Recognition of an archaeal ribonuclease P protein by an antibody Fv

The target is ribonuclease P protein component 1, from Archaea: MNPYLTDVIGTSVKIIKHSDSTIVGLEGRVVDERKNILTIETTRGERIVPKTSGILLIGDQEVILERMRLRPEDKMKKTRRKGRR

The binder is an antibody Fv, numbered sequentially along each chain, which starts as: VH: QVQLVQSGAEVKKPGASVKVSCKVSGYSFDDLSVHWVRQAPGKGLEWMGGFDSFEDKMIYAQKFQGRVTMTEDTSTDTAYMELSSLRSEDTAVYYCATEDGLTESLSHFDPWGQGTLVTVSS VL: QSVVTQPPSVSAAPGQKVTISCSGSSSNILYLYVSWYQQLPGTAPKLLIYDNDKRPSGIPDRFSGSKSGTSATLGITGLQTGDEADYYCGTDDYRLDEFVFGGGTKLTVL

Predicted structure:
Amino acid sequence: MNPYLTDVIGTSVKIIKHSDSTIVGLEGRVVDERKNILTIETTRGERIVPKTSGILLIGDQEVILERMRLRPEDKMKKTRRKGRR
Amino acid sequence: QVQLVQSGAEVKKPGASVKVSCKVSGYSFDDLSVHWVRQAPGKGLEWMGGFDSFEDKMIYAQKFQGRVTMTEDTSTDTAYMELSSLRSEDTAVYYCATEDGLTESLSHFDPWGQGTLVTVSS
Amino acid sequence: QSVVTQPPSVSAAPGQKVTISCSGSSSNILYLYVSWYQQLPGTAPKLLIYDNDKRPSGIPDRFSGSKSGTSATLGITGLQTGDEADYYCGTDDYRLDEFVFGGGTKLTVL
Repeated sequence: MNPYLTDVIGTSVKIIKHSDSTIVGLEGRVVDERKNILTIETTRGERIVPKTSGILLIGDQEVILERMRLRPEDKMKKTRRKGRR
Repeated sequence: QVQLVQSGAEVKKPGASVKVSCKVSGYSFDDLSVHWVRQAPGKGLEWMGGFDSFEDKMIYAQKFQGRVTMTEDTSTDTAYMELSSLRSEDTAVYYCATEDGLTESLSHFDPWGQGTLVTVSS
Repeated sequence: QSVVTQPPSVSAAPGQKVTISCSGSSSNILYLYVSWYQQLPGTAPKLLIYDNDKRPSGIPDRFSGSKSGTSATLGITGLQTGDEADYYCGTDDYRLDEFVFGGGTKLTVL
């Protein structure tokens, strides 16, 4: 999968770096993704992880959290909003 | 150069609705996110809602949820904000403003429309 | 109360320097991005600073932005009488899922 082009809801993840050190090592399944946050279901409940300076691990793939807030440049942008009301 | 031109001033009675338009030119409408911000006389700026390009849907401030509807007509490159059940506290200048949905630089507004005064008088 | 707060007013003489603070929290300024807007009397707001510290084209470098912890600061040097305006900070808040403005700061150039 490409986590910069699609949401990561339903994936198992681990926070390996984050500017909030209390979140480093957090592990669980992504249950929601918004522009600025991930919501991760852990054994201790749901946790909100800001998409700021940090690294998310999905399988063996390292993902830059800040880049997950941005809409991918290579989406099919000329048709995606056509007809929107 | 992106331009936002809004509809003219409106005078409404309490309980009525108002629909303000914002015509966008000079840039691809599909690549912008239009947001609405109001300002009561002598007061500060208040974000009402806008298009969230990440979620691909309209997001409304909780304060206005249930009273506001934001729509767009891509055939005319025009955004609309409709506020219902008007009260005197809704007297304000209503601005449209754009966020570039294609860049890594999100969560800021440039440019702004000229503003539309809506007066709600009892 | 605004989610993000600003002093209601600041003043300084022409040629001087002023700073305007914007105080928030971990759900907004700490982790997310701050923008600043100038509103001259009778006009629409204008973007001065985005992404905490970046100036759009046409904004002189005497306007600067910075962020430390849960606070952001707009700096204005070489004050001119034309800088008399209201100034607003703005940022997303991820707990509210909203964009929020500070309450605004009136700058008087004496």

The site is rich in basic residues. Target Lys35 forms salt bridges with heavy Glu99 and light Asp92, while light Tyr94 covers a nonpolar patch of target Ile37, Ile48 and Pro50. Light Tyr31 lies against target Asp20, Pro50 and Thr52, and heavy Leu106 reaches target Lys35, Arg69 and Leu70.

Nothing here is measured in a laboratory: structures and outcomes alike are computed predictions. Each trial mutates the best design so far, called the reference, and is compared with it. Binder residues are marked heavy or light, and all others belong to the target.

Trial 1 makes heavy Phe54→Ile, Gly101→Lys, Leu102→Val and Glu104→Gln. The phenylalanine rests on Glu33, Arg34 and Lys35 and the glutamate on Leu70, while the other two only graze the target. Modelling suggests that the set enhances recognition, and it becomes the reference. In a shifted pose, heavy Ile54 meets Arg34, Lys35 and Arg71, heavy Lys101 reaches Met76, and the valine and glutamine touch little. A better fit of shape may be responsible, though no single mutation can be credited.

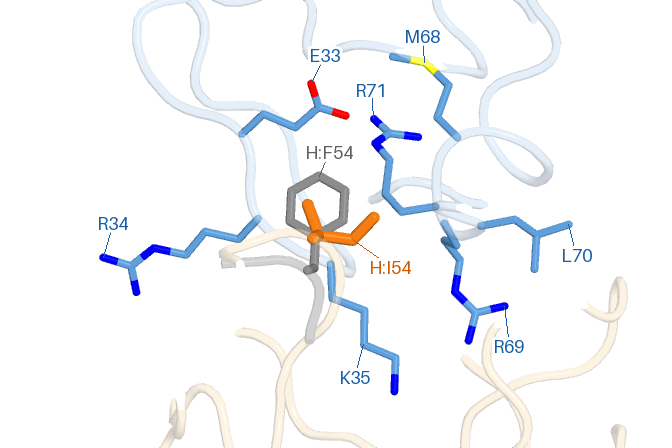
Heavy Phe54→Ile is shown near Arg34, Lys35 and Arg71, with the old side chain gray, the new one orange and target residues blue. Throughout, dashed lines are the polar contacts of just the one model drawn; the discussion ignores those that don't recur across predictions.

Trial 2 pairs heavy Phe29→Met with light Tyr31→Trp. The phenylalanine has no lasting contact, whereas the tyrosine lies against Ser19, Asp20, Pro50 and Thr52, with a backbone hydrogen bond to Thr52. The variant is predicted to bind far less tightly than the reference. It cannot be placed reliably on the target, so its contacts are unknown. The site may suit tyrosine's particular shape and hydroxyl group.

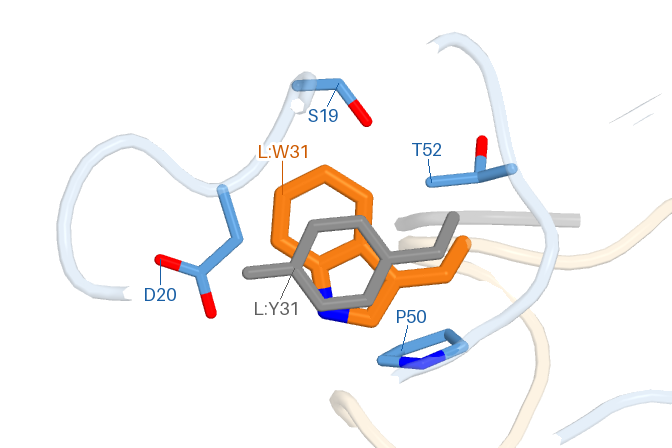
Light Tyr31→Trp is shown with Ser19, Asp20, Pro50 and Thr52.

Trial 3 makes light Tyr33→Val and Asp92→Leu. The tyrosine hydrogen-bonds to Glu66 and leans on Arg69, and the aspartate pairs with Lys35 and hydrogen-bonds to Asn36. Predicted engagement with the target fades sharply. No dependable pose emerges, plausibly because neither hydrocarbon side chain can replace those polar bonds.

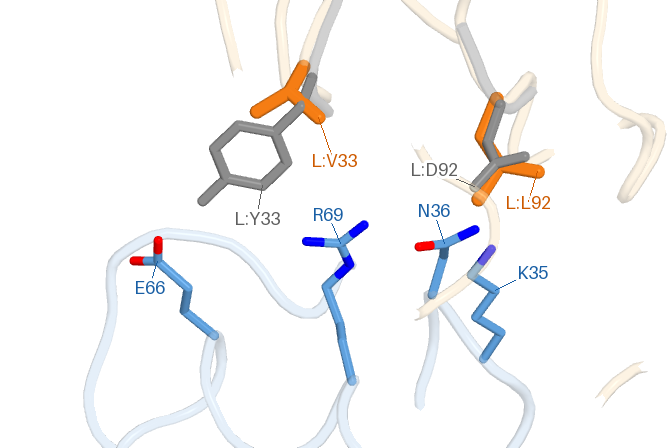
Light Asp92→Leu and Tyr33→Val are overlaid on the reference pose beside Lys35, Asn36, Glu66 and Arg69.

Trial 4 combines the reversions heavy Ile54→Phe and Gln104→Glu with light Tyr31→Leu and Pro56→Ala. The isoleucine touches Arg34, Lys35 and Arg71, the glutamine brushes Arg67 and Leu70, the tyrosine occupies its Asp20 site, and the proline stands clear. Interaction is expected to be disfavoured. Heavy Phe54 adds Glu33 and heavy Glu104 gains a salt bridge to Arg67, but light Leu31 loses Ser19 and Asp20. That loss may outweigh the gains.

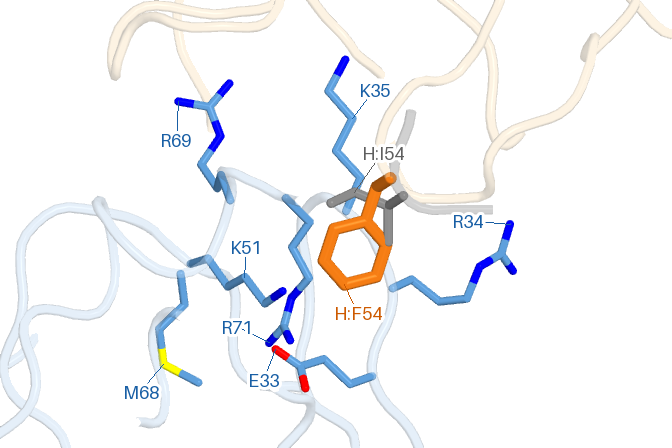
Heavy Ile54→Phe is shown in the variant's pose near Glu33, Arg34, Lys35 and Arg71.

Trial 5 makes heavy Ile54→Val, Glu55→Arg and Thr103→Ser with light Tyr31→Leu. The isoleucine and glutamate both touch Arg34, the threonine grazes Leu70, and the tyrosine spans Asp20 and Pro50. This form is predicted to perform far worse than the reference. Its placement is uncertain, and although losing the tyrosine is a plausible cause, the heavy mutations cannot be judged separately.

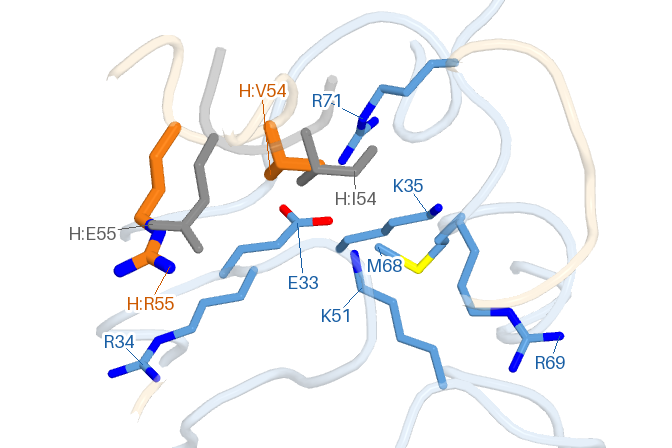
Heavy Ile54→Val and Glu55→Arg are shown near Glu33, Arg34, Lys35 and Arg71.

Trial 6 introduces heavy Asp30→Leu and Val102→Ile with light Tyr31→Leu and Tyr33→Gly. The aspartate pairs with Arg80, the valine has no regular partner, and the tyrosines contact the Asp20 and Glu66 regions respectively. The computed outcome for binding is a steep decline. No clear complex is found, perhaps because three polar contact residues disappear together.

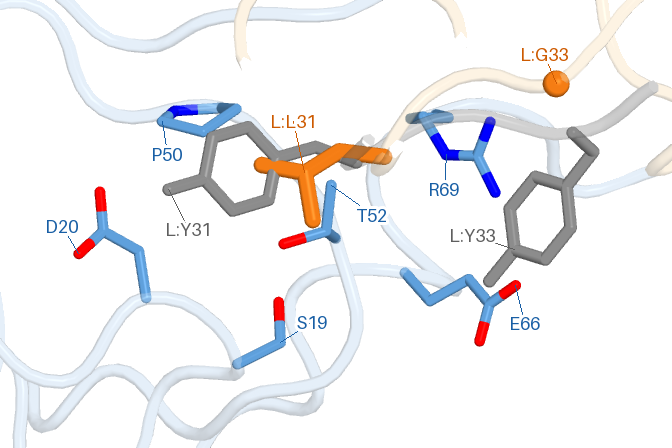
Light Tyr31→Leu and Tyr33→Gly are shown with Asp20, Pro50, Glu66 and Arg69.

Trial 7 joins heavy Phe29→Leu, at a position without stable contact, to light Tyr31→Pro at the Asp20 site. Modelling suggests that the pair hinders recognition. The pose moves and heavy Asp31 gains a salt bridge to Arg80, but light Pro31 retains only Pro50. Proline is probably too short to cover the surface that tyrosine does.

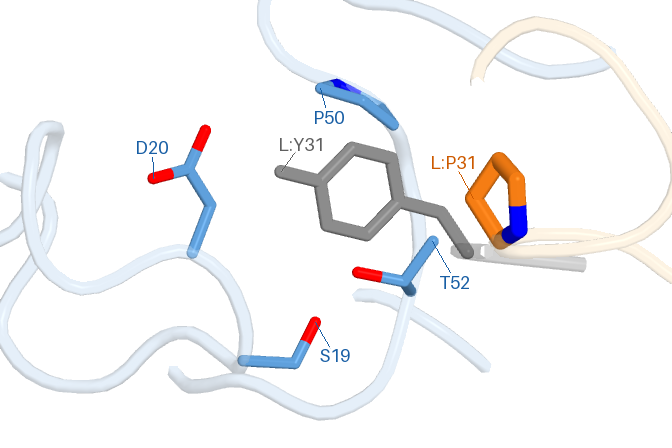
Light Tyr31→Pro is shown with Ser19, Asp20, Pro50 and Thr52.

Trial 8 makes heavy Phe29→Gln, Phe51→Tyr, Ser53→Gln and Val102→Ser. The serine skims Arg71, and the others have no consistent target contact. The variant is predicted to bind much less tightly than the reference. It has no trustworthy pose, and the old contacts do not explain the loss. The phenylalanines may help support the binding loops.

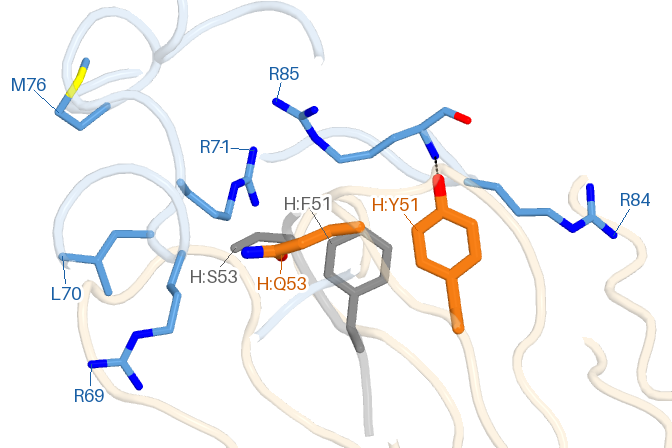
Heavy Ser53→Gln and Phe51→Tyr are shown with Arg71, Met76, Arg84 and Arg85.

Trial 9 couples heavy Phe51→Asn with light Asp97→Asn. Only the aspartate holds the target, through a salt bridge to Arg34. Engagement is expected to fade greatly. The complex is poorly defined. Asparagine keeps aspartate's shape without its charge, so the lost ion pair is a likely contributor, though removing the heavy-chain ring may also matter.

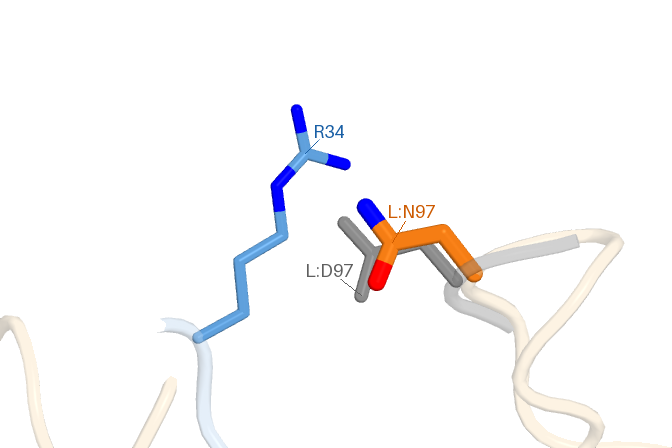
Light Asp97→Asn is overlaid on the reference pose beside Arg34.

Trial 10 makes light Tyr31→Phe, Leu32→Pro, Tyr33→Ser and Asp97→Asn. The old residues' partners include Asp20, Asn36, Glu66 and Arg34, respectively. Interaction is predicted to be strongly disfavoured. No reliable arrangement appears. Three consecutive changes may reshape the first light-chain loop just as the Arg34 salt bridge is removed.

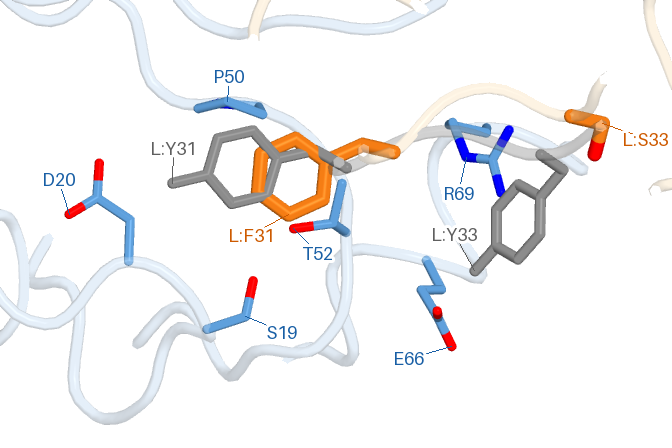
Light Tyr31→Phe and Tyr33→Ser are shown with Asp20, Pro50, Glu66 and Arg69.

Trial 11 combines heavy Phe29→Leu, Phe51→Tyr and Ile54→Thr with light Tyr31→Pro. The phenylalanines lack firm contacts, the isoleucine meets Arg34, Lys35 and Arg71, and the tyrosine fills the Asp20 site. In the prediction, this form performs worse than the reference. Heavy Thr54 loses Arg71 and light Pro31 again keeps only Pro50. Faint contacts from heavy Leu29 to Arg84 and heavy Tyr51 to Arg80 apparently do not compensate.

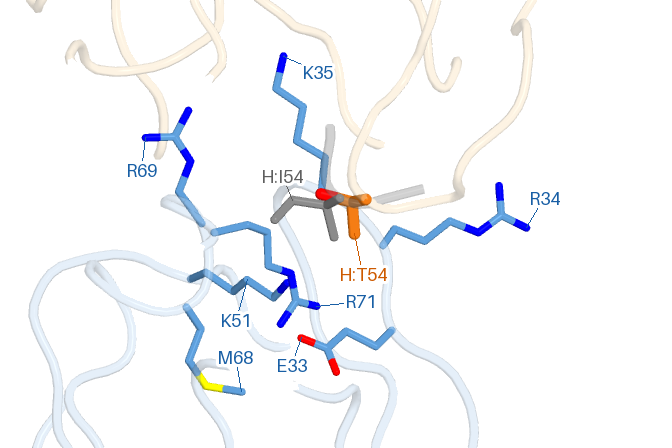
Heavy Ile54→Thr is shown near Arg34, Lys35 and Arg71.

Trial 12 makes heavy Asp30→Ser, Lys57→Ser and Leu106→Gly with light Asp92→Phe. Heavy Asp30 pairs with Arg80, the lysine is unengaged, the leucine covers Lys35 and Arg69, and light Asp92 holds Lys35 and Asn36. The computed result is a decline in binding. Both salt bridges vanish, light Phe92 keeps only Asn36, and heavy Gly106 scarcely reaches Arg69. Lys35 gains heavy Asp52 as a partner but loses its hydrogen bond from heavy Ser107, so it is probably less well held overall.

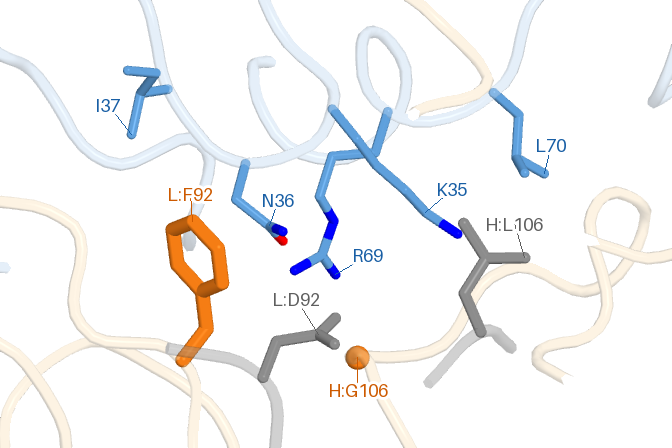
Light Asp92→Phe and heavy Leu106→Gly are shown with Lys35, Asn36 and Arg69.

Trial 13 brings together heavy Asp30→Leu and light Leu32→Tyr, Asp92→Glu and Tyr94→Gln. The heavy aspartate pairs with Arg80, and the light residues between them cover Lys35, Asn36 and the nonpolar patch. Modelling suggests that recognition is severely hindered. The pose is unresolved. Larger side chains may crowd Asn36, and glutamine is probably a poor match for the patch.

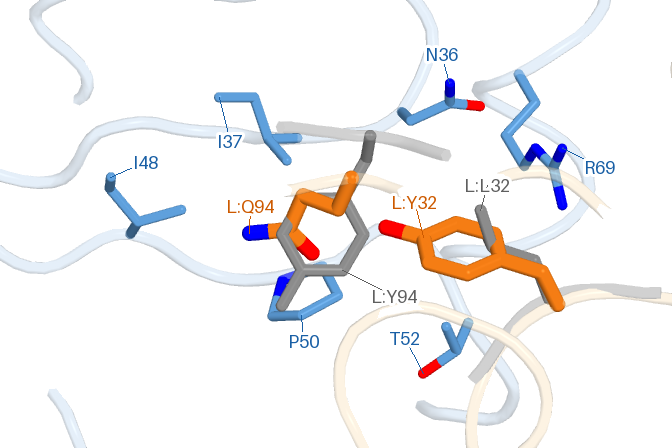
Light Tyr94→Gln and Leu32→Tyr are shown with Asn36, Ile37, Ile48 and Pro50.

Trial 14 makes light Tyr31→His and Asp92→Gly, changing the residues that meet the Asp20 site and Lys35. The variant is expected to bind far less tightly than the reference. It finds no convincing position, which may reflect a smaller ring at one site and a missing charge at the other.

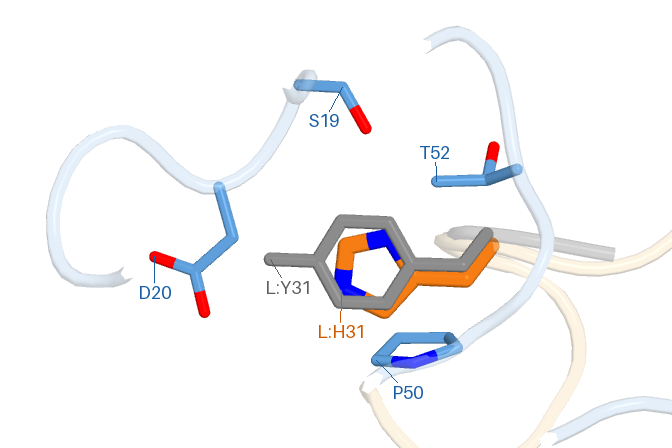
Light Tyr31→His is overlaid on the reference pose beside Ser19, Asp20, Pro50 and Thr52.

Trial 15 makes heavy Leu32→Glu and Glu55→Arg. The leucine has no persistent contact, and the glutamate lies against Arg34. Predicted engagement intensifies, and this variant becomes the reference. Heavy Glu32 brushes Lys78, and heavy Arg55 rests against Arg34 despite their like charges. As the pose shifts, heavy Asp52 gains Lys35 and heavy Ile54 gains Glu33. Arginines can stack, and the added packing may offset repulsion, but the contacts give no firm explanation.

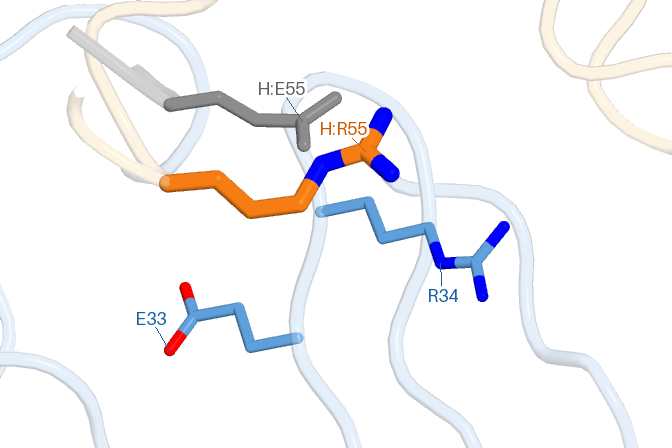
Heavy Glu55→Arg is shown with Glu33 and Arg34.

Trial 16 makes heavy Glu99→Ala and Asp100→Asn. The glutamate forms a salt bridge with Lys35, while the aspartate has no settled target partner. Interaction is predicted to be heavily disfavoured. No credible pose remains. Removing two negative charges against a basic site, one of them paired with Lys35, is the likely cost.

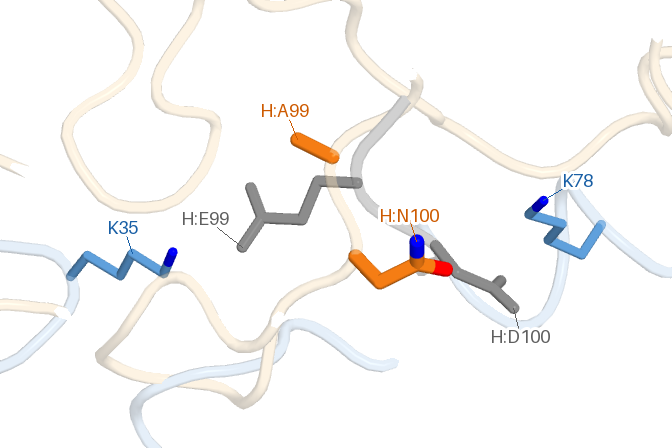
Heavy Glu99→Ala and Asp100→Asn are overlaid on the reference pose beside Lys35 and Lys78.

Trial 17 pairs heavy Leu106→Pro with light Leu30→Gly. The heavy leucine touches Lys35, Arg69 and Leu70, and the light one makes no lasting contact. This form is predicted to perform better than the reference and replaces it. Heavy Pro106 keeps Arg69 and Leu70, heavy Ile54 now reaches both, and heavy Ser53 hydrogen-bonds to the Arg71 backbone. Other contacts lapse, including the bond from heavy Ser107 to Arg69. Altered loop geometry may seat the binder more favourably.

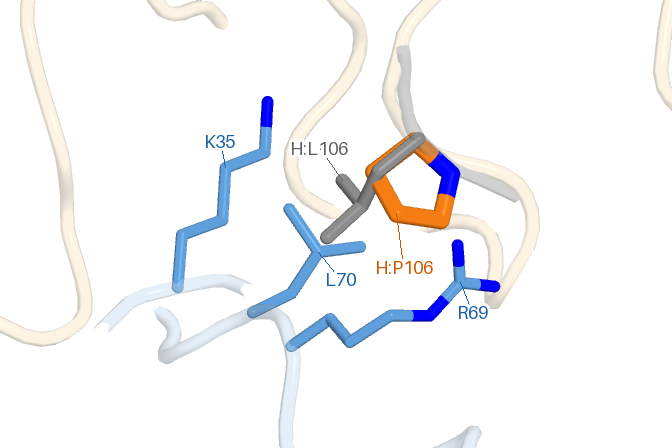
Heavy Leu106→Pro is shown in the variant's pose with Lys35, Arg69 and Leu70.

Trial 18 combines heavy Ser53→Pro with light Tyr33→Lys, Tyr94→Phe and Arg95→Ile. The serine bonds to the Arg71 backbone, light Tyr33 meets Glu66 and Arg69, light Tyr94 covers the nonpolar patch, and the arginine grazes Ile48. The computed outcome for binding is an improvement, and the mutations are kept. Light Lys33 forms a salt bridge with Glu66, light Phe94 retains the patch, and light Ile95 still only grazes Ile48. Heavy Pro53 loses the serine's bond, but heavy Lys101 gains a backbone-to-backbone hydrogen bond with Arg71. The new ion pair may contribute, although it is not tested alone.

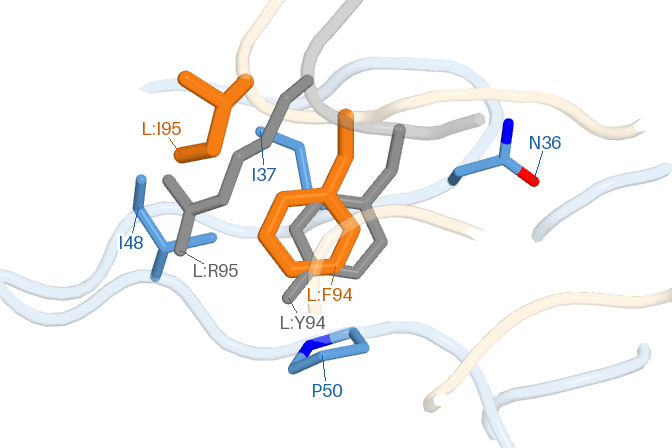
Light Tyr94→Phe and Arg95→Ile are shown with Asn36, Ile37, Ile48 and Pro50.

The best design carries the mutations of trials 1, 15, 17 and 18 and is predicted to bind far better than the start, with a confidently modelled interface: VH: QVQLVQSGAEVKKPGASVKVSCKVSGYSFDDESVHWVRQAPGKGLEWMGGFDPIRDKMIYAQKFQGRVTMTEDTSTDTAYMELSSLRSEDTAVYYCATEDKVTQSPSHFDPWGQGTLVTVSS VL: QSVVTQPPSVSAAPGQKVTISCSGSSSNIGYLKVSWYQQLPGTAPKLLIYDNDKRPSGIPDRFSGSKSGTSATLGITGLQTGDEADYYCGTDDFILDEFVFGGGTKLTVL

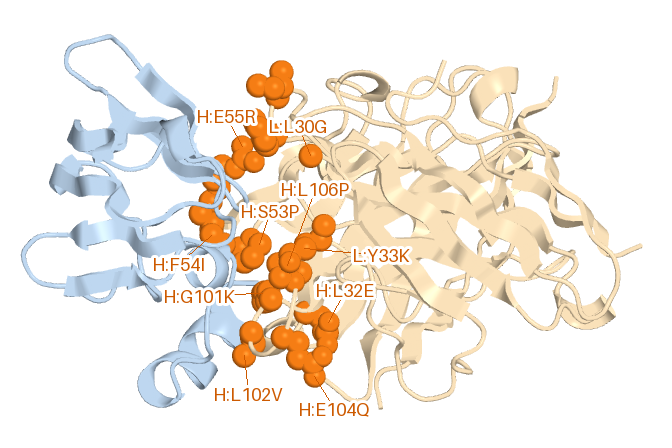
The whole final complex is shown with the target pale blue, the binder pale orange and side chains that differ from the start as orange spheres.

The predictions favour acidic side chains at specific positions: heavy Glu99 and light Asp92 around Lys35, the latter also bonding to Asn36, and light Asp97 opposite Arg34. They also favour tyrosine at light 31, which in the final complex covers Pro50 and hydrogen-bonds to Asp20. Light 94 suits an aromatic ring over Ile37, Ile48 and Pro50, with no apparent need for a hydroxyl. Light 33 suits a donor long enough to reach Glu66, such as lysine or tyrosine. Heavy Ile54, heavy Pro106 and light Leu32 supply nonpolar packing around these polar contacts.

The predictions argue against neutralising those acids or replacing light Tyr31, even with another aromatic residue. Variants altering heavy Phe29, Asp30 or Phe51 also consistently fall behind. Positive charge need not be avoided everywhere on this basic site, since the best design includes heavy Arg55, heavy Lys101 and light Lys33. Because every trial changes several residues, these preferences are inferences from combinations of mutations.